# Nanobody mutations at a helical face of translation initiation factor IF-3

This site on translation initiation factor IF-3 from Actinomycetota poses a mixed chemical problem. A helix presents phenylalanine and leucine among acidic side chains, while a nearby loop carries an arginine. A binder has to cover the nonpolar surface while accommodating charges of both signs.

The target sequence, possibly a single domain: MCKIMDYGKFKYEQDQKAREARKNQQQTVVKEQKFRPKISDNDYETKKGNVVRFLEKGSKVKVTIMFRGREQSRPELGFRLLERLADDVQEYGVVETRAKQDGRNMTMVLGPVRKGKK

The starting nanobody: EVQLVESGGGLVQPGGSLRLSCAASGRTFGLLNMAWYRQAPGKGRELVAGITRDGETNYADSVKGRFTISRDNAKNTLYLQMNSLRPEDTAVYYCAAVRISFPPEYFRNELLWKYWGQGTLVTVSS

Modelled complex:
Amino acid sequence: MCKIMDYGKFKYEQDQKAREARKNQQQTVVKEQKFRPKISDNDYETKKGNVVRFLEKGSKVKVTIMFRGREQSRPELGFRLLERLADDVQEYGVVETRAKQDGRNMTMVLGPVRKGKK
Amino acid sequence: EVQLVESGGGLVQPGGSLRLSCAASGRTFGLLNMAWYRQAPGKGRELVAGITRDGETNYADSVKGRFTISRDNAKNTLYLQMNSLRPEDTAVYYCAAVRISFPPEYFRNELLWKYWGQGTLVTVSS
């Protein structure tokens, strides 16, 4: 006696796999937040707020410092801004990548802290 | 809020050895990139050695082959083993730390290091 697979059960299992895949992909979503090296305090606080929000939702954040003109010869401005941000958001995110300058952009990735709780 | 406390300094004869320790407070030690700096009387602070959170090291030319930087993440402690000490090694030695990683050529820029200890004095004299 041979049983043919139940299409309803097969479809349910496929739908469950799709929901789990979407959930897992959402966990790996990377948001981007751009900064200028000479950012104002008000604009900094706004963008930091976005970074915290993304981290709280479990997203990674690619932080991009955009240099212009003579700023390109002063990469320390970007590193200091990245350290300021990393320190300010340490309750929500950890540094995952080396700060790396590529042309006029400096980038670093923050990953959400693992709360390890319910 | 990282706190760093150095110890192990003292008076030693030329050719002698000392081991410096830097105890870091908190539970983030394994996420820190760290360095030893020193400041001789009347001079600016200079990099001695740096170590990333992944264990990659960088040394000043003046100490290569004589000094060894290391870290023990289980003890939240950074070390500097100083061998073959010379009078020109006399300085206050500082522990420094930062959360971001940046290319090693920037380790010599003291303005990039966020956290600093109060220092420990090493005197190398006959």

All structures and outcomes described here are model predictions, and none comes from an experiment. Residues are numbered sequentially along each chain, without an antibody numbering scheme.

The starting nanobody meets the site mainly through CDR3, whose nonpolar residues gather around target Phe79. Each variant is compared with the template, meaning the best design so far.

## L111D and Y115D

Two CDR3 residues become aspartate: Leu111, which grazes target Arg80, and Tyr115, which hydrogen-bonds to target Asp87. The variant underperforms in silico and is dropped. It has no reliable pose. Added negative charge may be unwelcome beside an acidic helix, but neither mutation can be singled out.

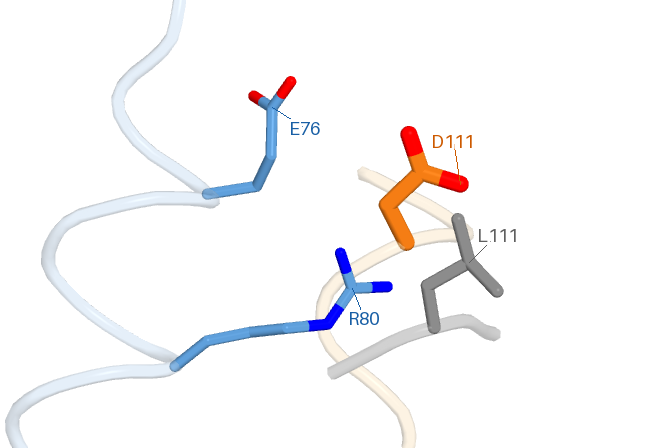
L111D is shown with target Glu76 and Arg80, with the old side chain in gray, the new one in orange and target residues in blue. Only one of the repeated predictions is pictured each time, with dashes for its possible hydrogen bonds; the text counts only contacts that most of the models share.

## P104Q and K114L

In CDR3, glutamine replaces Pro104, which brushes target Arg98, and leucine replaces Lys114, which lies against target Glu83. The pair underperforms in silico, so the template stays. No dependable complex emerges, though lost loop rigidity or lost positive charge could be responsible.

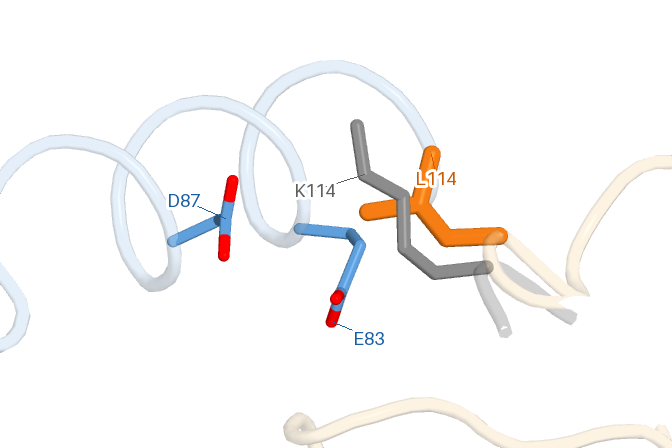
K114L is shown with target Glu83 and Asp87.

## Y115H

Binder Tyr115, the hydrogen-bond partner of target Asp87, becomes histidine. In silico, this variant underperforms and is set aside. Its placement is uncertain. Histidine can donate a hydrogen bond, but it may lack the reach of tyrosine's hydroxyl.

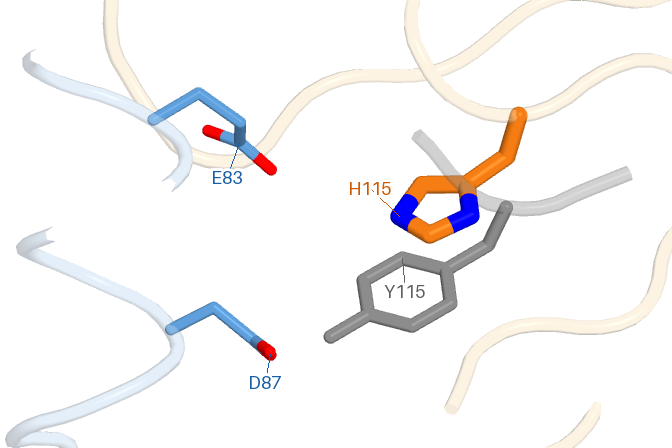
Y115H appears with target Glu83 and Asp87.

## K114E

This mutation reverses the charge of binder Lys114, which rests on target Glu83. It underperforms in silico and is not kept. Although the pose is unresolved, repulsion between carboxylates is plausible. Together with the earlier leucine variant, the result suggests that positive charge is useful here.

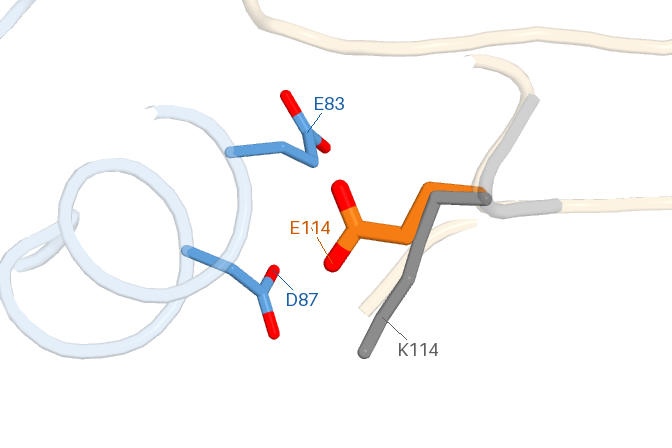
K114E, laid onto the template's pose, is shown with target Glu83 and Asp87.

## R99N and S101D

CDR3 Arg99 becomes asparagine and Ser101 becomes aspartate. The arginine forms a salt bridge with target Asp87 and hydrogen-bonds to target Gln90 and, through its backbone, Glu83. The serine touches target Arg98 and shares a backbone hydrogen bond with target Ala99.

The variant ties with the template in silico and is not adopted. Binder Asp101 gains a salt bridge to target Arg98 but lacks the backbone bond, while binder Asn99 merely rests against target Glu83. Gains and losses may cancel.

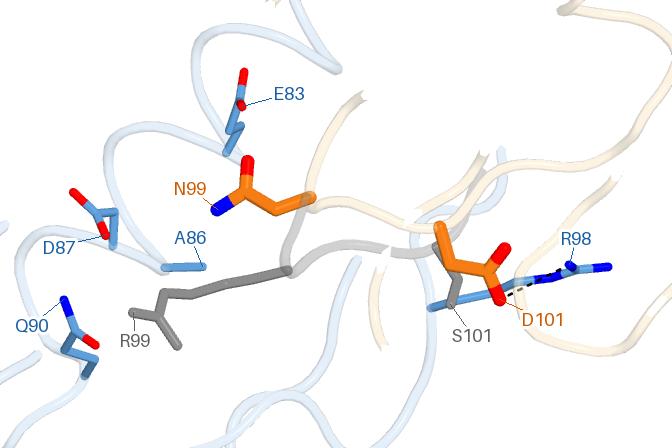
R99N and S101D are shown with target Glu83, Ala86, Asp87, Gln90 and Arg98.

## Y106W

Tryptophan replaces CDR3 Tyr106, which covers target Pro75 and Phe79. Performance in silico is about the same, and tyrosine stays. The larger ring lies against different target residues: Ala99, Lys100, Gln101 and Met106. It appears to trade one patch for another without net benefit.

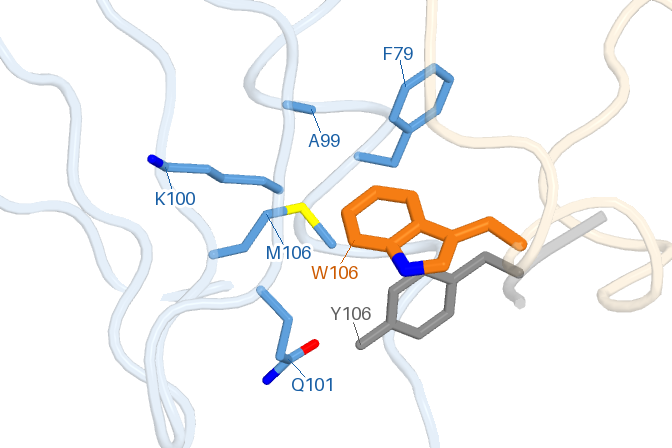
Y106W is shown with target Phe79, Ala99, Lys100, Gln101 and Met106, with the template laid onto the new pose.

## Y106F and L112R

Binder Tyr106, on target Pro75 and Phe79, loses its hydroxyl, and arginine replaces CDR3 Leu112, which contacts target Glu76, Phe79 and Arg80. This variant underperforms by a wide margin in silico and is discarded. It cannot be placed with confidence. A long cation beside target Phe79 and Arg80 is a plausible cause, although the pairing does not isolate it.

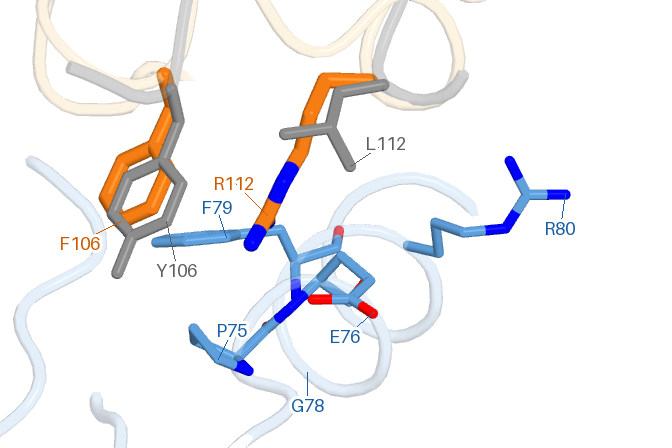
L112R and Y106F, laid onto the template's pose, appear with target Pro75, Glu76, Gly78, Phe79 and Arg80.

## Y115T

Threonine takes the place of binder Tyr115, which hydrogen-bonds to target Asp87. The mutation underperforms in silico, leaving the template unchanged. No trustworthy pose is available. All the variants that replace this tyrosine fall behind, which suggests that its ring or reach matters and that a hydroxyl alone is insufficient.

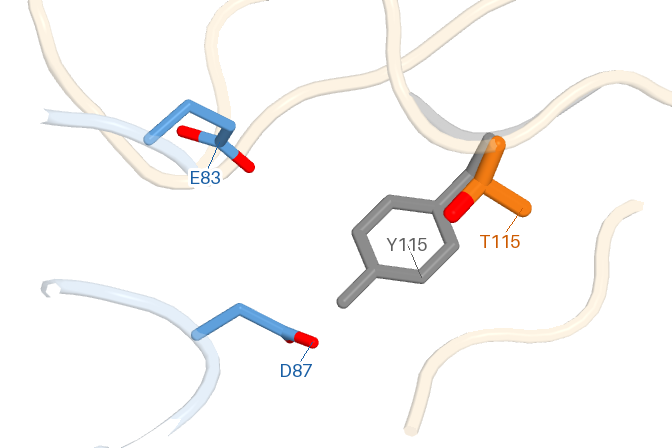
Y115T, laid onto the template's pose, is shown with target Glu83 and Asp87.

## R99G

Glycine removes the side chain of binder Arg99, a residue that engages target Glu83, Asp87 and Gln90. The variant holds level in silico and is not carried forward. Binder Gly99 only skims target Glu83, while binder Asn109 gains a hydrogen bond to target Glu76. The arginine's salt bridge seems dispensable in this template, perhaps because the loop readjusts.

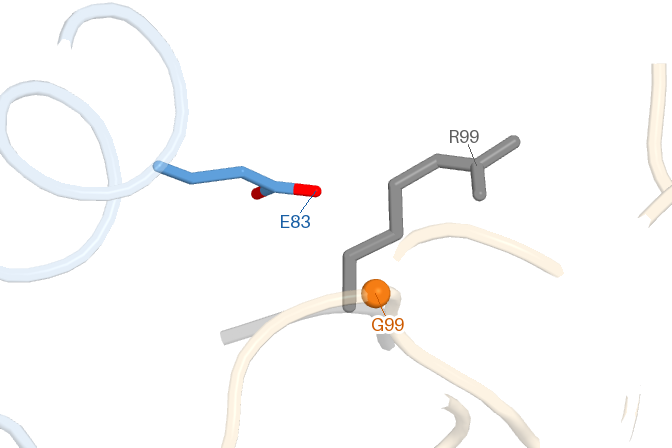
R99G is shown with target Glu83, with the template laid onto the new pose.

## F29S

Phe29 in CDR1, which has no persistent contact with the target, becomes serine. The variant outperforms the template in silico and replaces it.

Ser29 makes no lasting contact either, but binder Arg27, Leu32 and Arg99 now lie against target Gln90, Val95 and Asp87, respectively. Hydrogen bonds from binder Arg53 to target Val95 and from the CDR3 backbone to target Glu83 disappear. The benefit is probably indirect: removing a bulky ring may let CDR1 settle against the target.

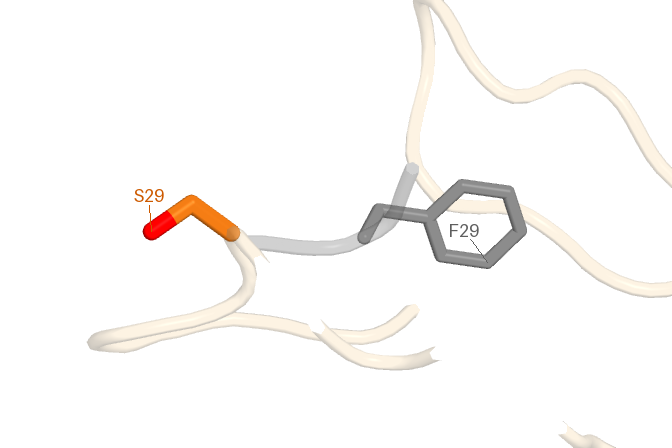
F29S is shown with the preceding template laid onto the new pose and no target residue near enough to draw.

## S101D

Aspartate replaces binder Ser101, which touches target Arg98 and pairs with the backbone of target Ala99. In silico, the mutation outperforms the template, and it is carried forward with F29S.

Binder Asp101 keeps both interactions and adds a salt bridge to target Arg98, the likely source of the gain. Its earlier tie alongside R99N may reflect that partner mutation or the absence of F29S.

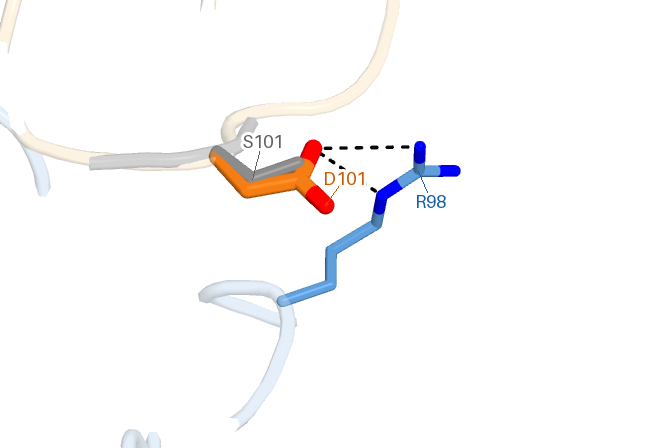
S101D is shown with target Arg98.

## L111G

Binder Leu111, in marginal contact with target Arg80, becomes glycine. The result is a draw in silico, so leucine remains. Glycine is just as peripheral, and binder Leu112 loses its contact with target Arg80. Neither that contact nor the Leu111 side chain appears to contribute much here.

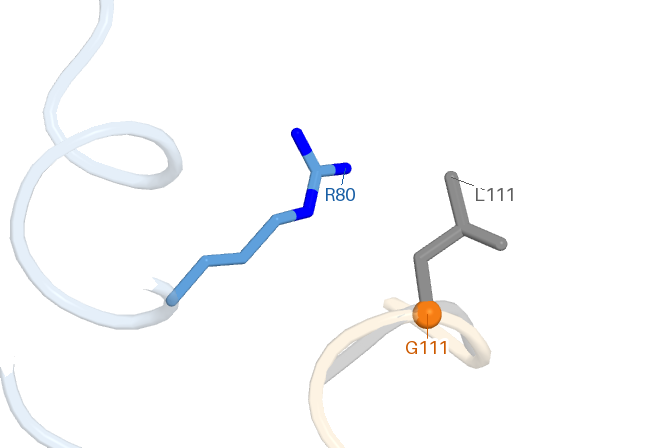
L111G appears with target Arg80.

## P103D and Y106F

CDR3 Pro103, lying against target Phe79 and Arg98, becomes aspartate, while Tyr106, on target Pro75 and Phe79, becomes phenylalanine. The variant roughly matches the template in silico and is not retained.

Binder Asp103 forms a salt bridge with target Arg98 but leaves target Phe79, possibly exchanging nonpolar contact for a charge pair of similar worth. Binder Phe106 keeps the tyrosine's contacts, suggesting that they do not need the hydroxyl.

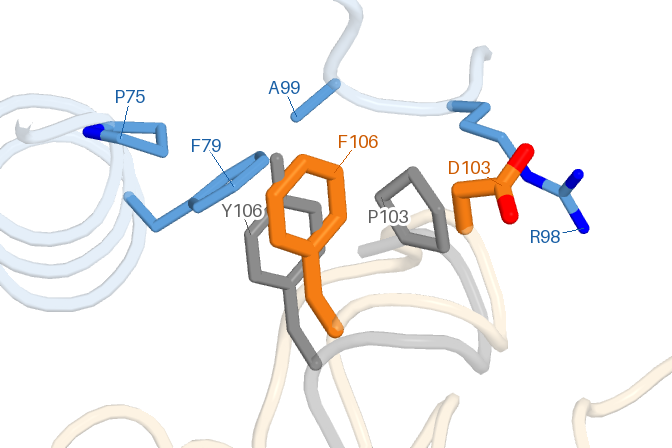
Y106F and P103D are shown with target Pro75, Phe79, Arg98 and Ala99.

## D101L and P103Q

Leucine replaces binder Asp101, a salt-bridge partner of target Arg98, and glutamine replaces binder Pro103, which contacts target Phe79 and Arg98. The combination underperforms heavily in silico and is rejected.

Both new residues touch target Arg98, and the backbone bond to target Ala99 survives. However, the aspartate's salt bridge and the proline's contact with target Phe79 are gone. Losing them together, with no replacement charge pair, may explain the size of the drop.

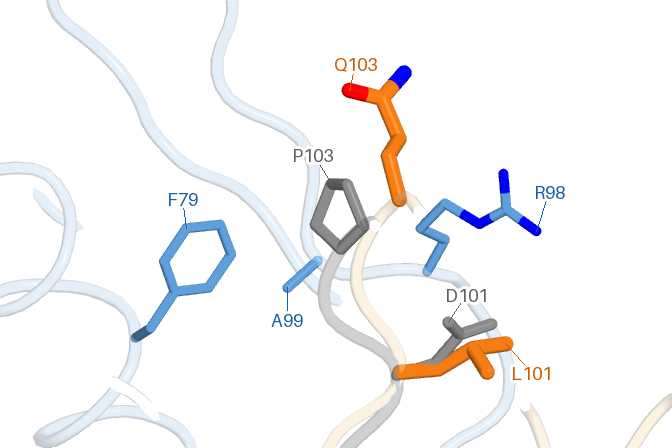
D101L and P103Q appear with target Phe79, Arg98 and Ala99.

## E56D and F102W

CDR2 Glu56, salt-bridged to target Arg98, shortens to aspartate, and CDR3 Phe102, against target Phe79, grows to tryptophan. This variant underperforms in silico, and the template stands. Both interactions persist, though binder Arg27 no longer rests on target Gln90. The contacts do not clearly explain the result.

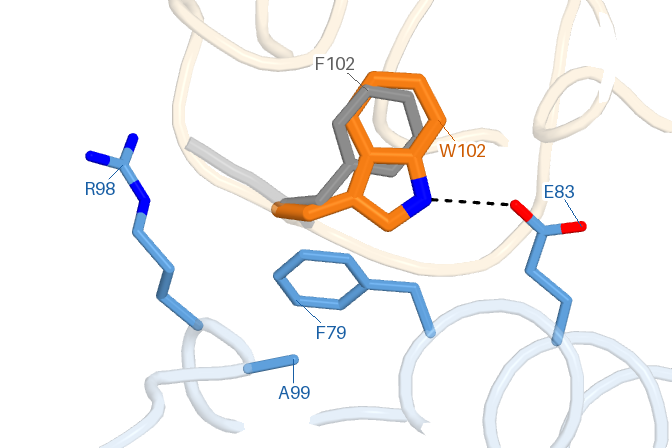
F102W is shown with target Phe79, Glu83, Arg98 and Ala99.

## Y106F and L112A

Binder Tyr106, over target Pro75 and Phe79, becomes phenylalanine, and binder Leu112, against target Glu76, Phe79 and Arg80, shrinks to alanine. Together they outperform the template in silico, and both are kept.

Phe106 preserves the ring's contacts, while Ala112 touches only target Phe79. Target Glu76 gains a hydrogen bond from binder Asn109 and contact with binder Leu111. Binder Arg99 gives up target Ala86 and Gln90 and leans on target Glu83. A smaller residue at binder position 112 may let the loop sit closer, which would also fit the poor showing with arginine, but neither mutation is tested alone.

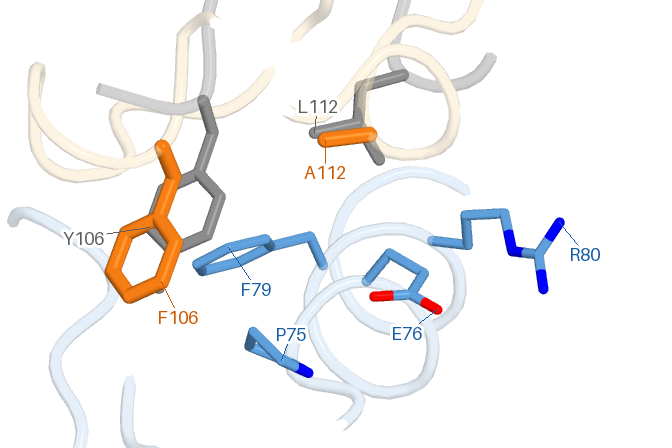
L112A and Y106F are shown with target Pro75, Glu76, Phe79 and Arg80.

## F29S, S101D, Y106F and L112A combined

The best design overall carries these four mutations. It far outperforms the starting nanobody in silico, and its interface is predicted with confidence.

Its sequence: EVQLVESGGGLVQPGGSLRLSCAASGRTSGLLNMAWYRQAPGKGRELVAGITRDGETNYADSVKGRFTISRDNAKNTLYLQMNSLRPEDTAVYYCAAVRIDFPPEFFRNELAWKYWGQGTLVTVSS

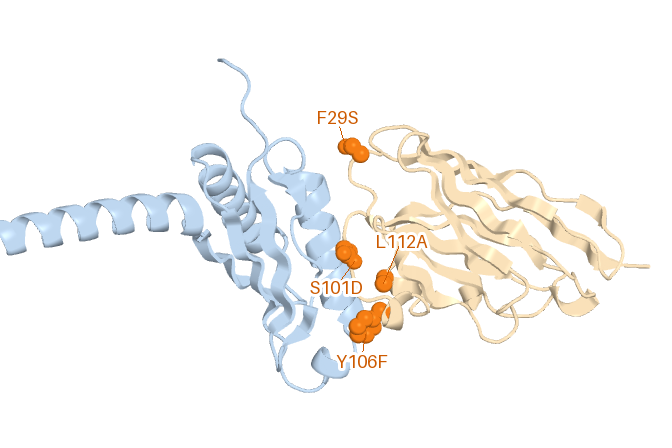
The final complex shows the target in pale blue and the binder in pale orange, with side chains that differ from the start as orange spheres.

## What this target wants from a binder

The predictions favor a nonpolar CDR3 cluster around target Phe79, formed by binder Ile100, Phe102, Pro103, Phe106 and Ala112. Ile100, never mutated here, also reaches target Leu82, Glu83 and Met108. The preferred combination is a phenyl ring at binder position 106 with a small, uncharged side chain at 112. Outside the contact surface, serine is favored over phenylalanine at binder position 29.

Around that cluster, the predictions favor complementary charges: binder Glu56 and Asp101 for target Arg98, and binder Lys114 for target Glu83. Binder Tyr115 looks worth keeping, although it is not among the final contacts. Binder positions 99 and 111 seem more tolerant, since each accepts glycine in the template tested.

The modelled results argue against acidic residues at binder positions 114 and 115, and they show no benefit in variants with tryptophan at 102 or 106. The combinations they disfavor most put arginine at binder position 112 or remove Asp101 and Pro103 together.